Designing a Small Helical Binder for a DUF1376 Protein

The target was a DUF1376 domain-containing protein from the Paracoccaceae. Its site was mostly helical, with flanking loops, and mixed hydrophobic side chains with charged ones. The sequence below may represent a single domain of the protein.

Target sequence: MSVMPKISLIDMDDLPEYELGDIRLENHFFVAWHFSRWLNSEMHLCATYEVQGIARALFDLAHMQSPTGTLPDDDVQLSRLLRLDIMRWRELRAMEFGPLRGWFRVRCGDRIRLAHRVVIEVLSDAMQRRDERERVAGEKAVAMRLKRLRDGLRGLGLNDRALADNVLIERMDEWLLEHVSGQRRVPAYERVLAFAKQQGWFGRPSNY

Starting design, a minibinder of 69 residues: MSEEERREMEEGVARAEELIDEMREVFGKDEEAAMRVYSEFHRVIMKLLLNGHLQVYIDLDLAFMREFG

The predicted pose of the binder on its target:
Amino acid sequence: MSVMPKISLIDMDDLPEYELGDIRLENHFFVAWHFSRWLNSEMHLCATYEVQGIARALFDLAHMQSPTGTLPDDDVQLSRLLRLDIMRWRELRAMEFGPLRGWFRVRCGDRIRLAHRVVIEVLSDAMQRRDERERVAGEKAVAMRLKRLRDGLRGLGLNDRALADNVLIERMDEWLLEHVSGQRRVPAYERVLAFAKQQGWFGRPSNY
Amino acid sequence: MSEEERREMEEGVARAEELIDEMREVFGKDEEAAMRVYSEFHRVIMKLLLNGHLQVYIDLDLAFMREFG
């Protein structure tokens, strides 16, 4: 009989792809409170105190891995990450409620690694919070830029009606983004004001 | 272990123990404050773990979880 693929190879296409892909988080603030609740509901009731501590260490170490949130599917590498003797690690792993309970194999490109649902959920929440903070910070930065523009134009004599016209101010800001490099100073505001007057952005003259 | 590494470890342990004391004051009384204390405690013991002090990490984590978890 010929050699069958069944021998030692795992078919990569049969494994779920790591849900978070190739993520990396620069901010290592973990939502460890969620980890504690999970451990208290399952591992705390059934695992020894040593195993609980090692399970939490594995959650923390996974945040330093590539991709973030995964572990190597290899006992030698795992024992080295924990700085544990390989025989002691294998004893711990063999326990019914061992430190890898709940970890499952995933595909990460051409590699097989371990992932955990709780870690994925924590990282997903952290990514969402980071993205929202970046969105809010971007909105605040735009608002402050428009406020400085209004203040500069007021100093140049633009009337309150024009300063309250959000469409006009946003058009001037867009022009400045395209035509001014670096910090906006009074000459830049003079330029956009002159351009806006030339282009008729202040509306049409009265027919009267 | 170098003298600098030992000093950093001892500072981390002392800080973690301070945070356990702070947690005793807020646990069960002010959930938002408790979450902030836990987040700082976790950051401190994570640094100990990354610096190679697995047993210190486990001991501090266990002490915290036995009292407040």

The binder met the target chiefly through its second and third helices. Each trial made one substitution in the best design so far, called the incumbent. All structures and binding effects described here were predicted by computation, and none was measured.

The first trial introduced D61F in the third helix, and predicted affinity held steady. Binder Asp61 had packed against target Arg56 and formed a salt bridge with it. Phenylalanine kept the packing without the charge pairing, while binder His42 gained a hydrogen bond to the same arginine. The salt bridge therefore seemed dispensable, but the starting design remained the incumbent.

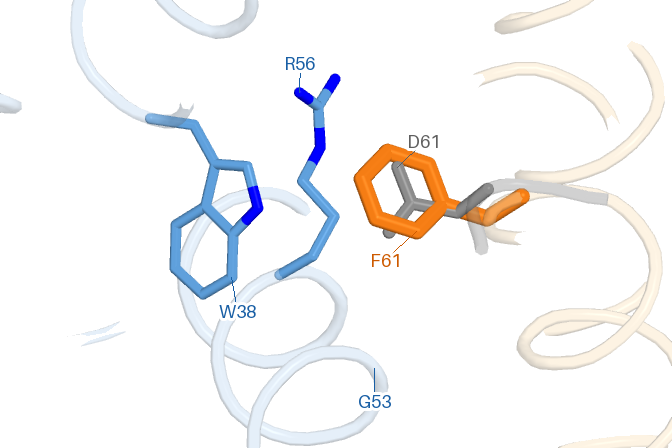
D61F beside target Trp38, Gly53 and Arg56, with the old side chain gray, the new one orange and target residues blue, as in all the close-ups. Throughout, dashed lines are the polar contacts of just the one model drawn; only those that persist from model to model count as bonds in the text.

Swapping in L54P, also in the third helix, gave a far weaker predicted binder. Binder Leu54 had rested against target Leu82 and Leu84, whereas the variant could not be placed on the target with confidence. Proline lacks both leucine's reach and a backbone amide hydrogen, so it may have disturbed the packing and the helix together.

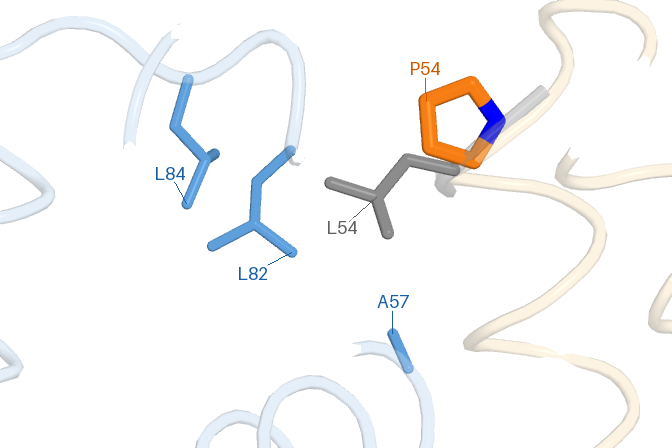
L54P laid onto the incumbent's pose, with target Ala57, Leu82 and Leu84.

The L62G variant showed essentially unchanged predicted binding. Binder Leu62, in the third helix, had packed on target Tyr49, and glycine made no lasting contact. That packing apparently contributed little in the starting design, but the substitution offered no gain and was not kept.

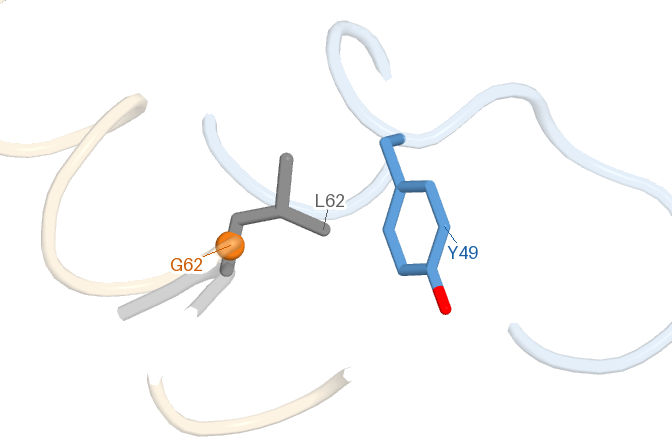
L62G near target Tyr49.

With L54K present, the binder's modelled hold loosened greatly. No reliable pose emerged to replace the one in which binder Leu54 met target Leu82 and Leu84. Lysine suits helices, so this result and that of proline together suggested a need for hydrophobic packing. A positive charge near target Arg83 may have added to the cost.

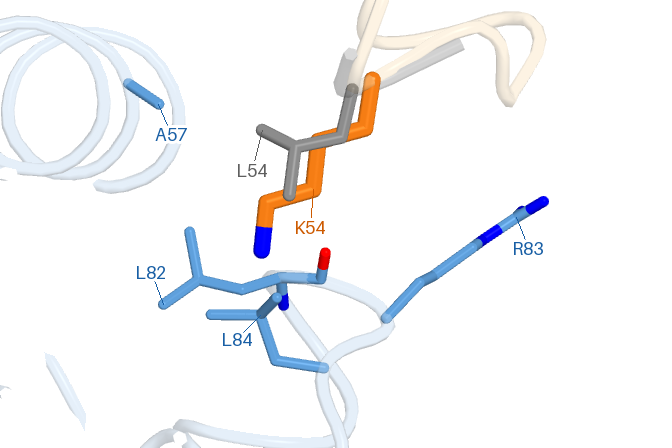
L54K laid onto the incumbent's pose, with target Ala57, Leu82, Arg83 and Leu84.

When Y38R was introduced in the second helix, predicted affinity fell sharply. Binder Tyr38 had lain against target Ala32 and Trp33 and hydrogen-bonded to target Arg56. The variant's position on the target was uncertain, but repulsion between the new arginine and target Arg56 was a plausible cause.

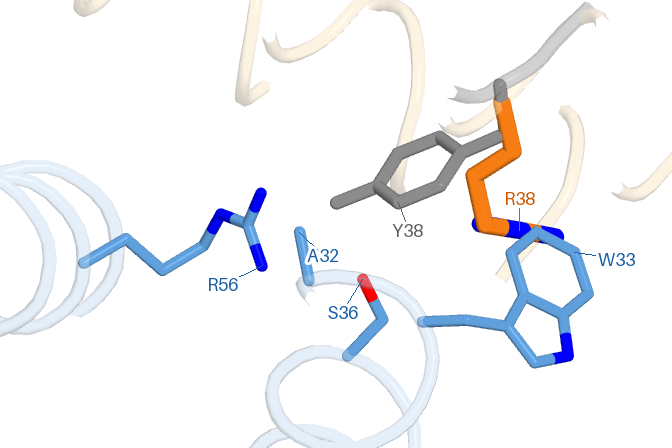
Y38R laid onto the incumbent's pose, with target Ala32, Trp33, Ser36 and Arg56.

Exchanging another second-helix residue, in M35E, produced a stronger predicted binder. Binder Met35 had made no consistent target contact, whereas glutamate packed on target Trp33. Binder Phe68 also reached that tryptophan, and binder His42 picked up target Val31. The gain may have come from this closer fit along the target's loop, since the glutamate formed no salt bridge with the target. This variant became the incumbent.

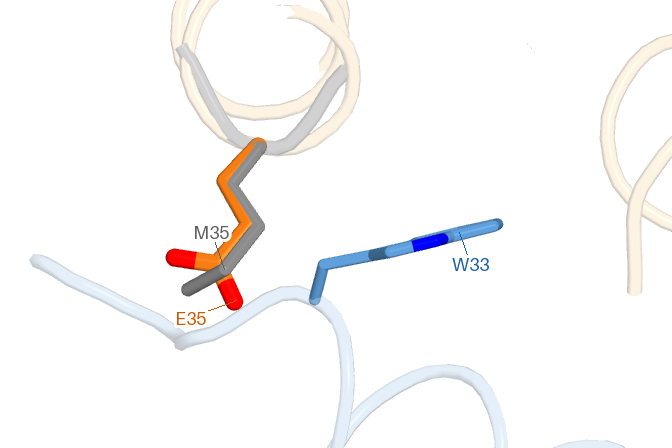
M35E beside target Trp33.

The D61V variant showed better predicted binding. Like phenylalanine earlier, valine gave up the salt bridge to target Arg56 while still packing on it. This time binder Ile58 gained packing on target Tyr49, binder Asp59 hydrogen-bonded to that tyrosine, and binder Leu50 reached target Met64. Binder His42 lost target Val31, and binder Met46 lost target Met64. A compact nonpolar side chain probably let the third helix settle in a way the large ring had not, although the two were tested in different backgrounds. The new incumbent carried both M35E and D61V.

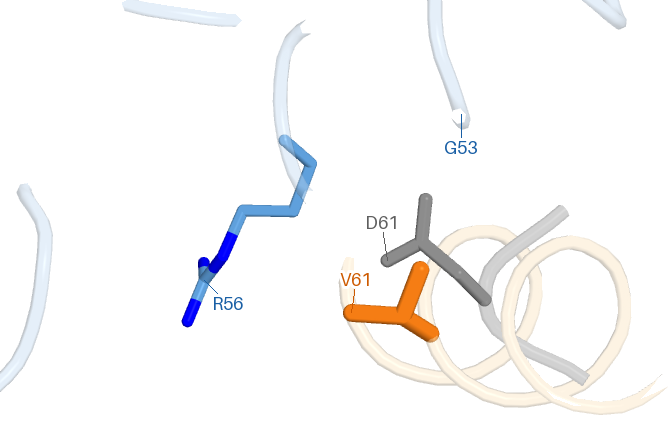
D61V beside target Gly53 and Arg56.

Once L49Y was in place in the second helix, the predicted grip slackened severely. Binder Leu49 had fitted against target Ala57 and Leu61, and the tyrosine variant had no dependable pose. This nonpolar patch probably had too little room for a rigid ring tipped with a hydroxyl group.

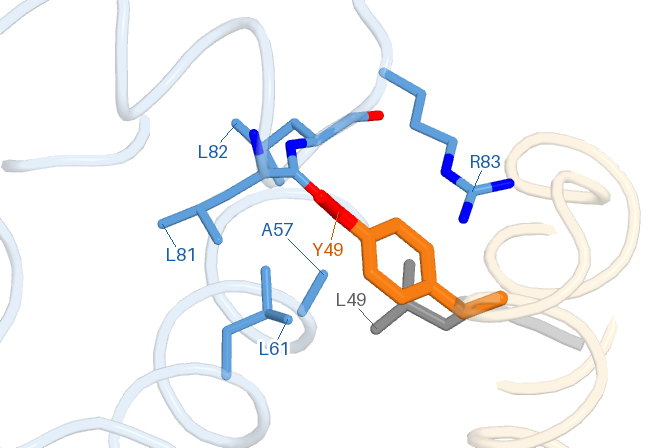
L49Y with target Ala57, Leu61, Leu81, Leu82 and Arg83.

With R66I introduced late in the third helix, predicted affinity fell. Isoleucine packed on target Tyr49, as binder Arg66 had, but binder Ile58 and Asp59 both lost their contacts with that tyrosine. New packing between binder Tyr38 and target Val31 did not compensate. The long, flexible arginine may have better supported the arrangement around the tyrosine, and it was retained.

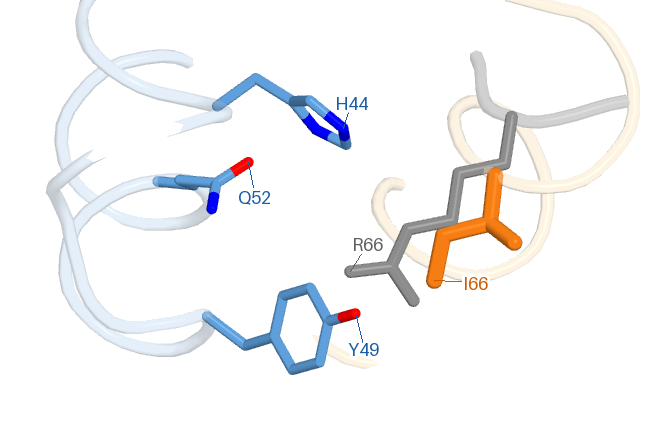
R66I with target His44, Tyr49 and Gln52.

Substituting Y57W in the third helix left a much weaker binder in the prediction. Binder Tyr57 had packed on target Arg56 and Ala57, hydrogen-bonded to their backbone, and made another hydrogen bond to target Asp60. With tryptophan, no convincing complex was found. The larger ring lacks tyrosine's hydroxyl and presumably could not reproduce this combination of shape and polar bonding.

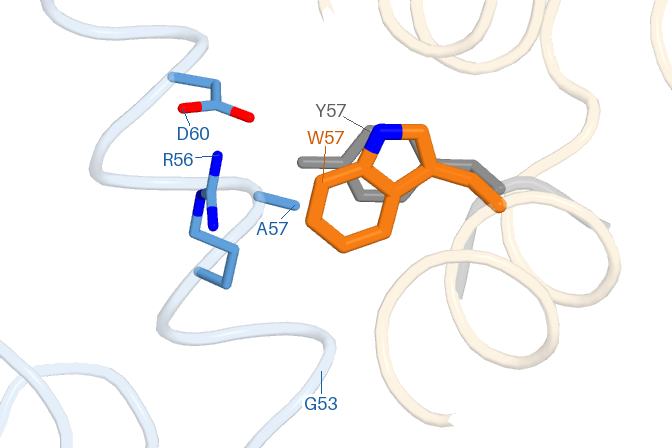
Y57W with target Gly53, Arg56, Ala57 and Asp60.

The G52R variant, altered in the loop between the second and third helices, showed far poorer predicted binding. Binder Gly52 had only grazed target Arg83. Arginine packed against it, bringing like charges together, and the backbone of binder Leu50 lost its hydrogen bond to that residue. Binder His42 also lost its packing on target Asp60. Repulsion was the likely explanation, perhaps compounded by the loss of glycine's flexibility in the turn.

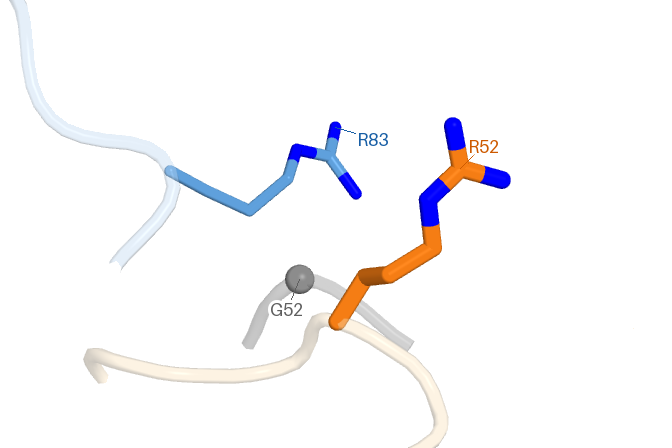
G52R beside target Arg83.

Given F68H, at the end of the third helix, the modelled hold loosened. Binder Phe68 no longer had a persistent target contact in this incumbent, and histidine made none either, although binder Leu50 lost its packing on target Met64. The local contacts did not explain the decline. The phenylalanine may have helped support the binder's own fold.

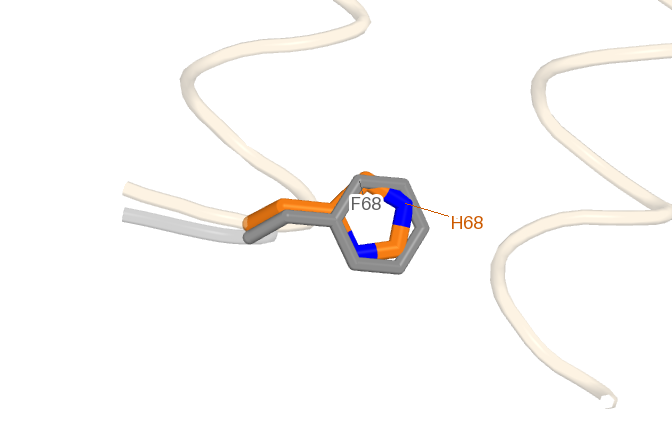
F68H, with no target residue close enough to be drawn.

After G69Q was introduced at the binder's C terminus, predicted affinity stayed about level. Neither glycine nor glutamine engaged the target consistently, as might be expected at a mobile chain end. The incumbent stood.

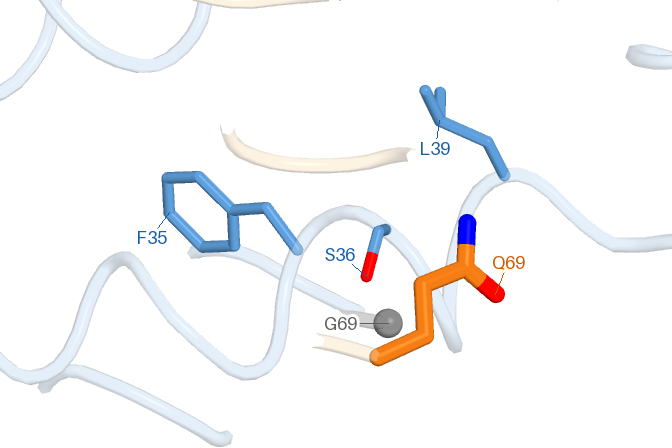
G69Q with target Phe35, Ser36 and Leu39.

Swapping in H42Q in the second helix gave a design predicted to bind much like the incumbent. Binder His42 had packed on target Asp60 and hydrogen-bonded to it. Glutamine lost the packing but hydrogen-bonded to both target Asp60 and Arg56, as an amide can by acting as donor and acceptor. The exchange appeared to be an even one, and histidine stayed.

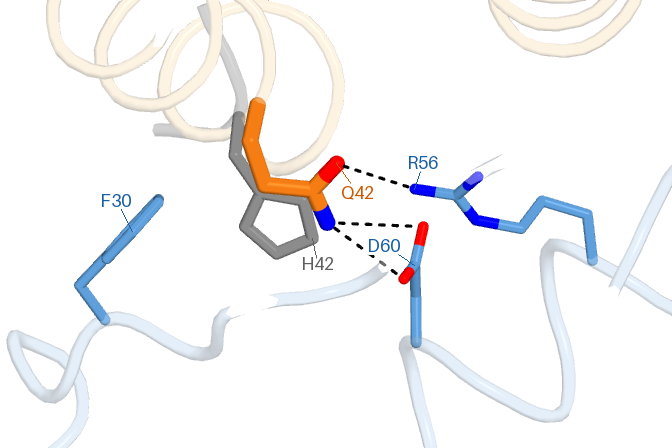
H42Q with target Phe30, Arg56 and Asp60.

The Y38A variant showed little change in predicted binding. Binder Tyr38 had packed on target Ala32 and hydrogen-bonded to target Arg56. Alanine instead touched target Trp33, and binder Met46 regained target Met64. The ring was thus dispensable in this incumbent, suggesting that the earlier Y38R result owed more to the added arginine than to the missing tyrosine. The substitution was not carried forward.

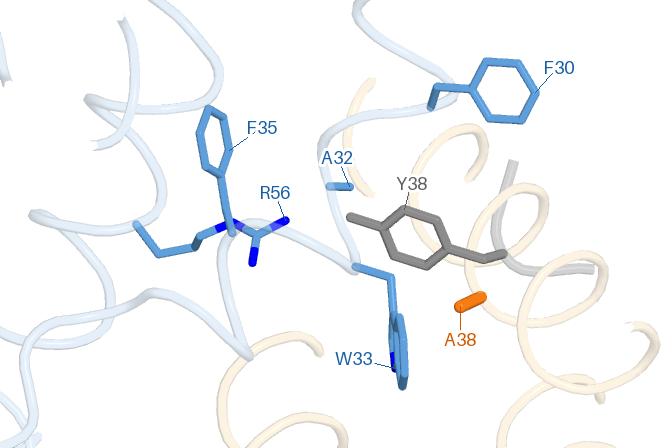
Y38A with target Phe30, Ala32, Trp33, Phe35 and Arg56.

With I58L present in the third helix, the predicted hold weakened drastically. Binder Ile58 had packed on target Tyr49 and Gly53, but leucine kept only the glycine. Binder Asp59 lost its hydrogen bond to target Tyr49, binder Leu62 lost target Gln52, and binder Leu50 lost target Met64. Because the two side chains are isomers, shape was the likely cause: branching next to the backbone seemed to suit the close approach that a target glycine allows.

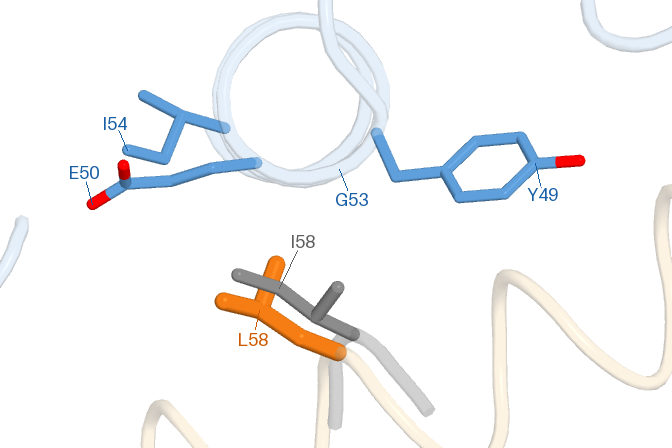
I58L with target Tyr49, Glu50, Gly53 and Ile54.

Introducing L50V at the end of the second helix left predicted affinity about the same. Like binder Leu50, valine packed on target Met64 and hydrogen-bonded through its backbone to target Arg83. The shorter side chain evidently sufficed, but leucine was retained.

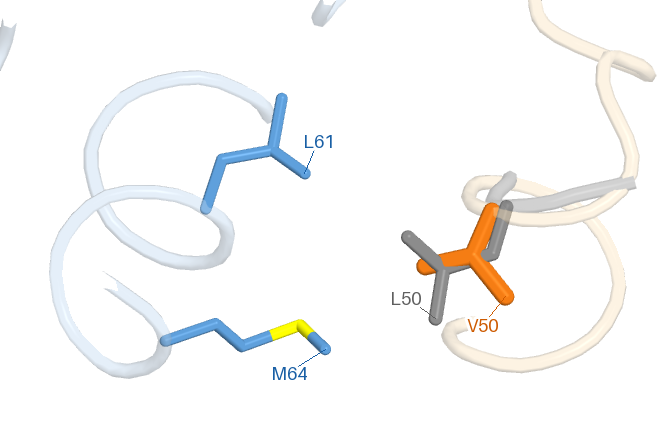
L50V beside target Leu61 and Met64.

Swapping in M65T in the third helix yielded a predicted binder on a par with the incumbent. Binder Met65 had packed on target Arg56, while threonine hydrogen-bonded to target Ser36 and Arg56. The polar bonds appeared to offset the lost packing without exceeding it, and the incumbent was unchanged.

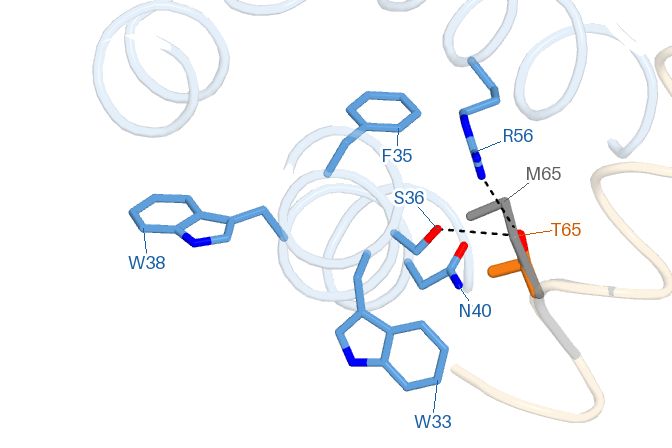
M65T with target Trp33, Phe35, Ser36, Trp38, Asn40 and Arg56.

The best design overall was the starting design with M35E and D61V. It was predicted to bind far better than the start, and its interface was modelled with confidence.

Final design: MSEEERREMEEGVARAEELIDEMREVFGKDEEAAERVYSEFHRVIMKLLLNGHLQVYIDLVLAFMREFG

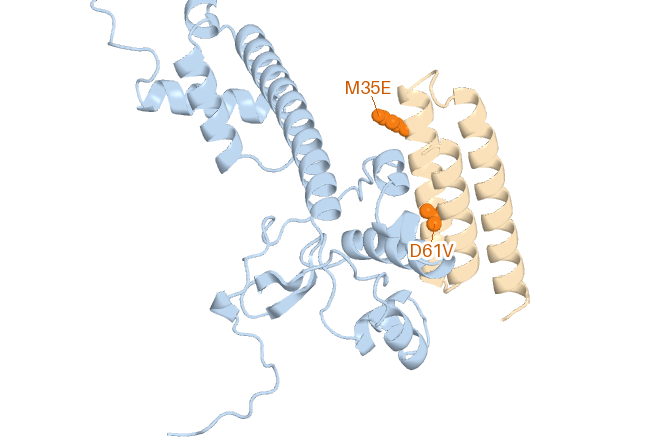
The whole final complex, with the target pale blue, the binder pale orange and the side chains that differ from the start as orange spheres.

For this target, the predictions favored a close fit along the helix running through target Tyr49, Gly53, Arg56, Ala57, Asp60 and Leu61. On the binder, that meant leucine at position 49, tyrosine at 57 for both packing and hydrogen bonding, and isoleucine at 58. Valine was preferred to aspartate at 61, and arginine to isoleucine at 66. The predictions also favored Glu35, Leu54 and Phe68 in the binder, although none held a steady target contact in the final model. Position 42 accepted either histidine or glutamine as a partner for target Asp60, and positions 38, 50, 62, 65 and 69 each tolerated a change.

The predictions disfavored larger rings at binder positions 49 and 57, altered branching at 58, proline at 54 and histidine at 68. They also disfavored positive charge at binder positions 38, 52 and 54, near target Arg56 or Arg83.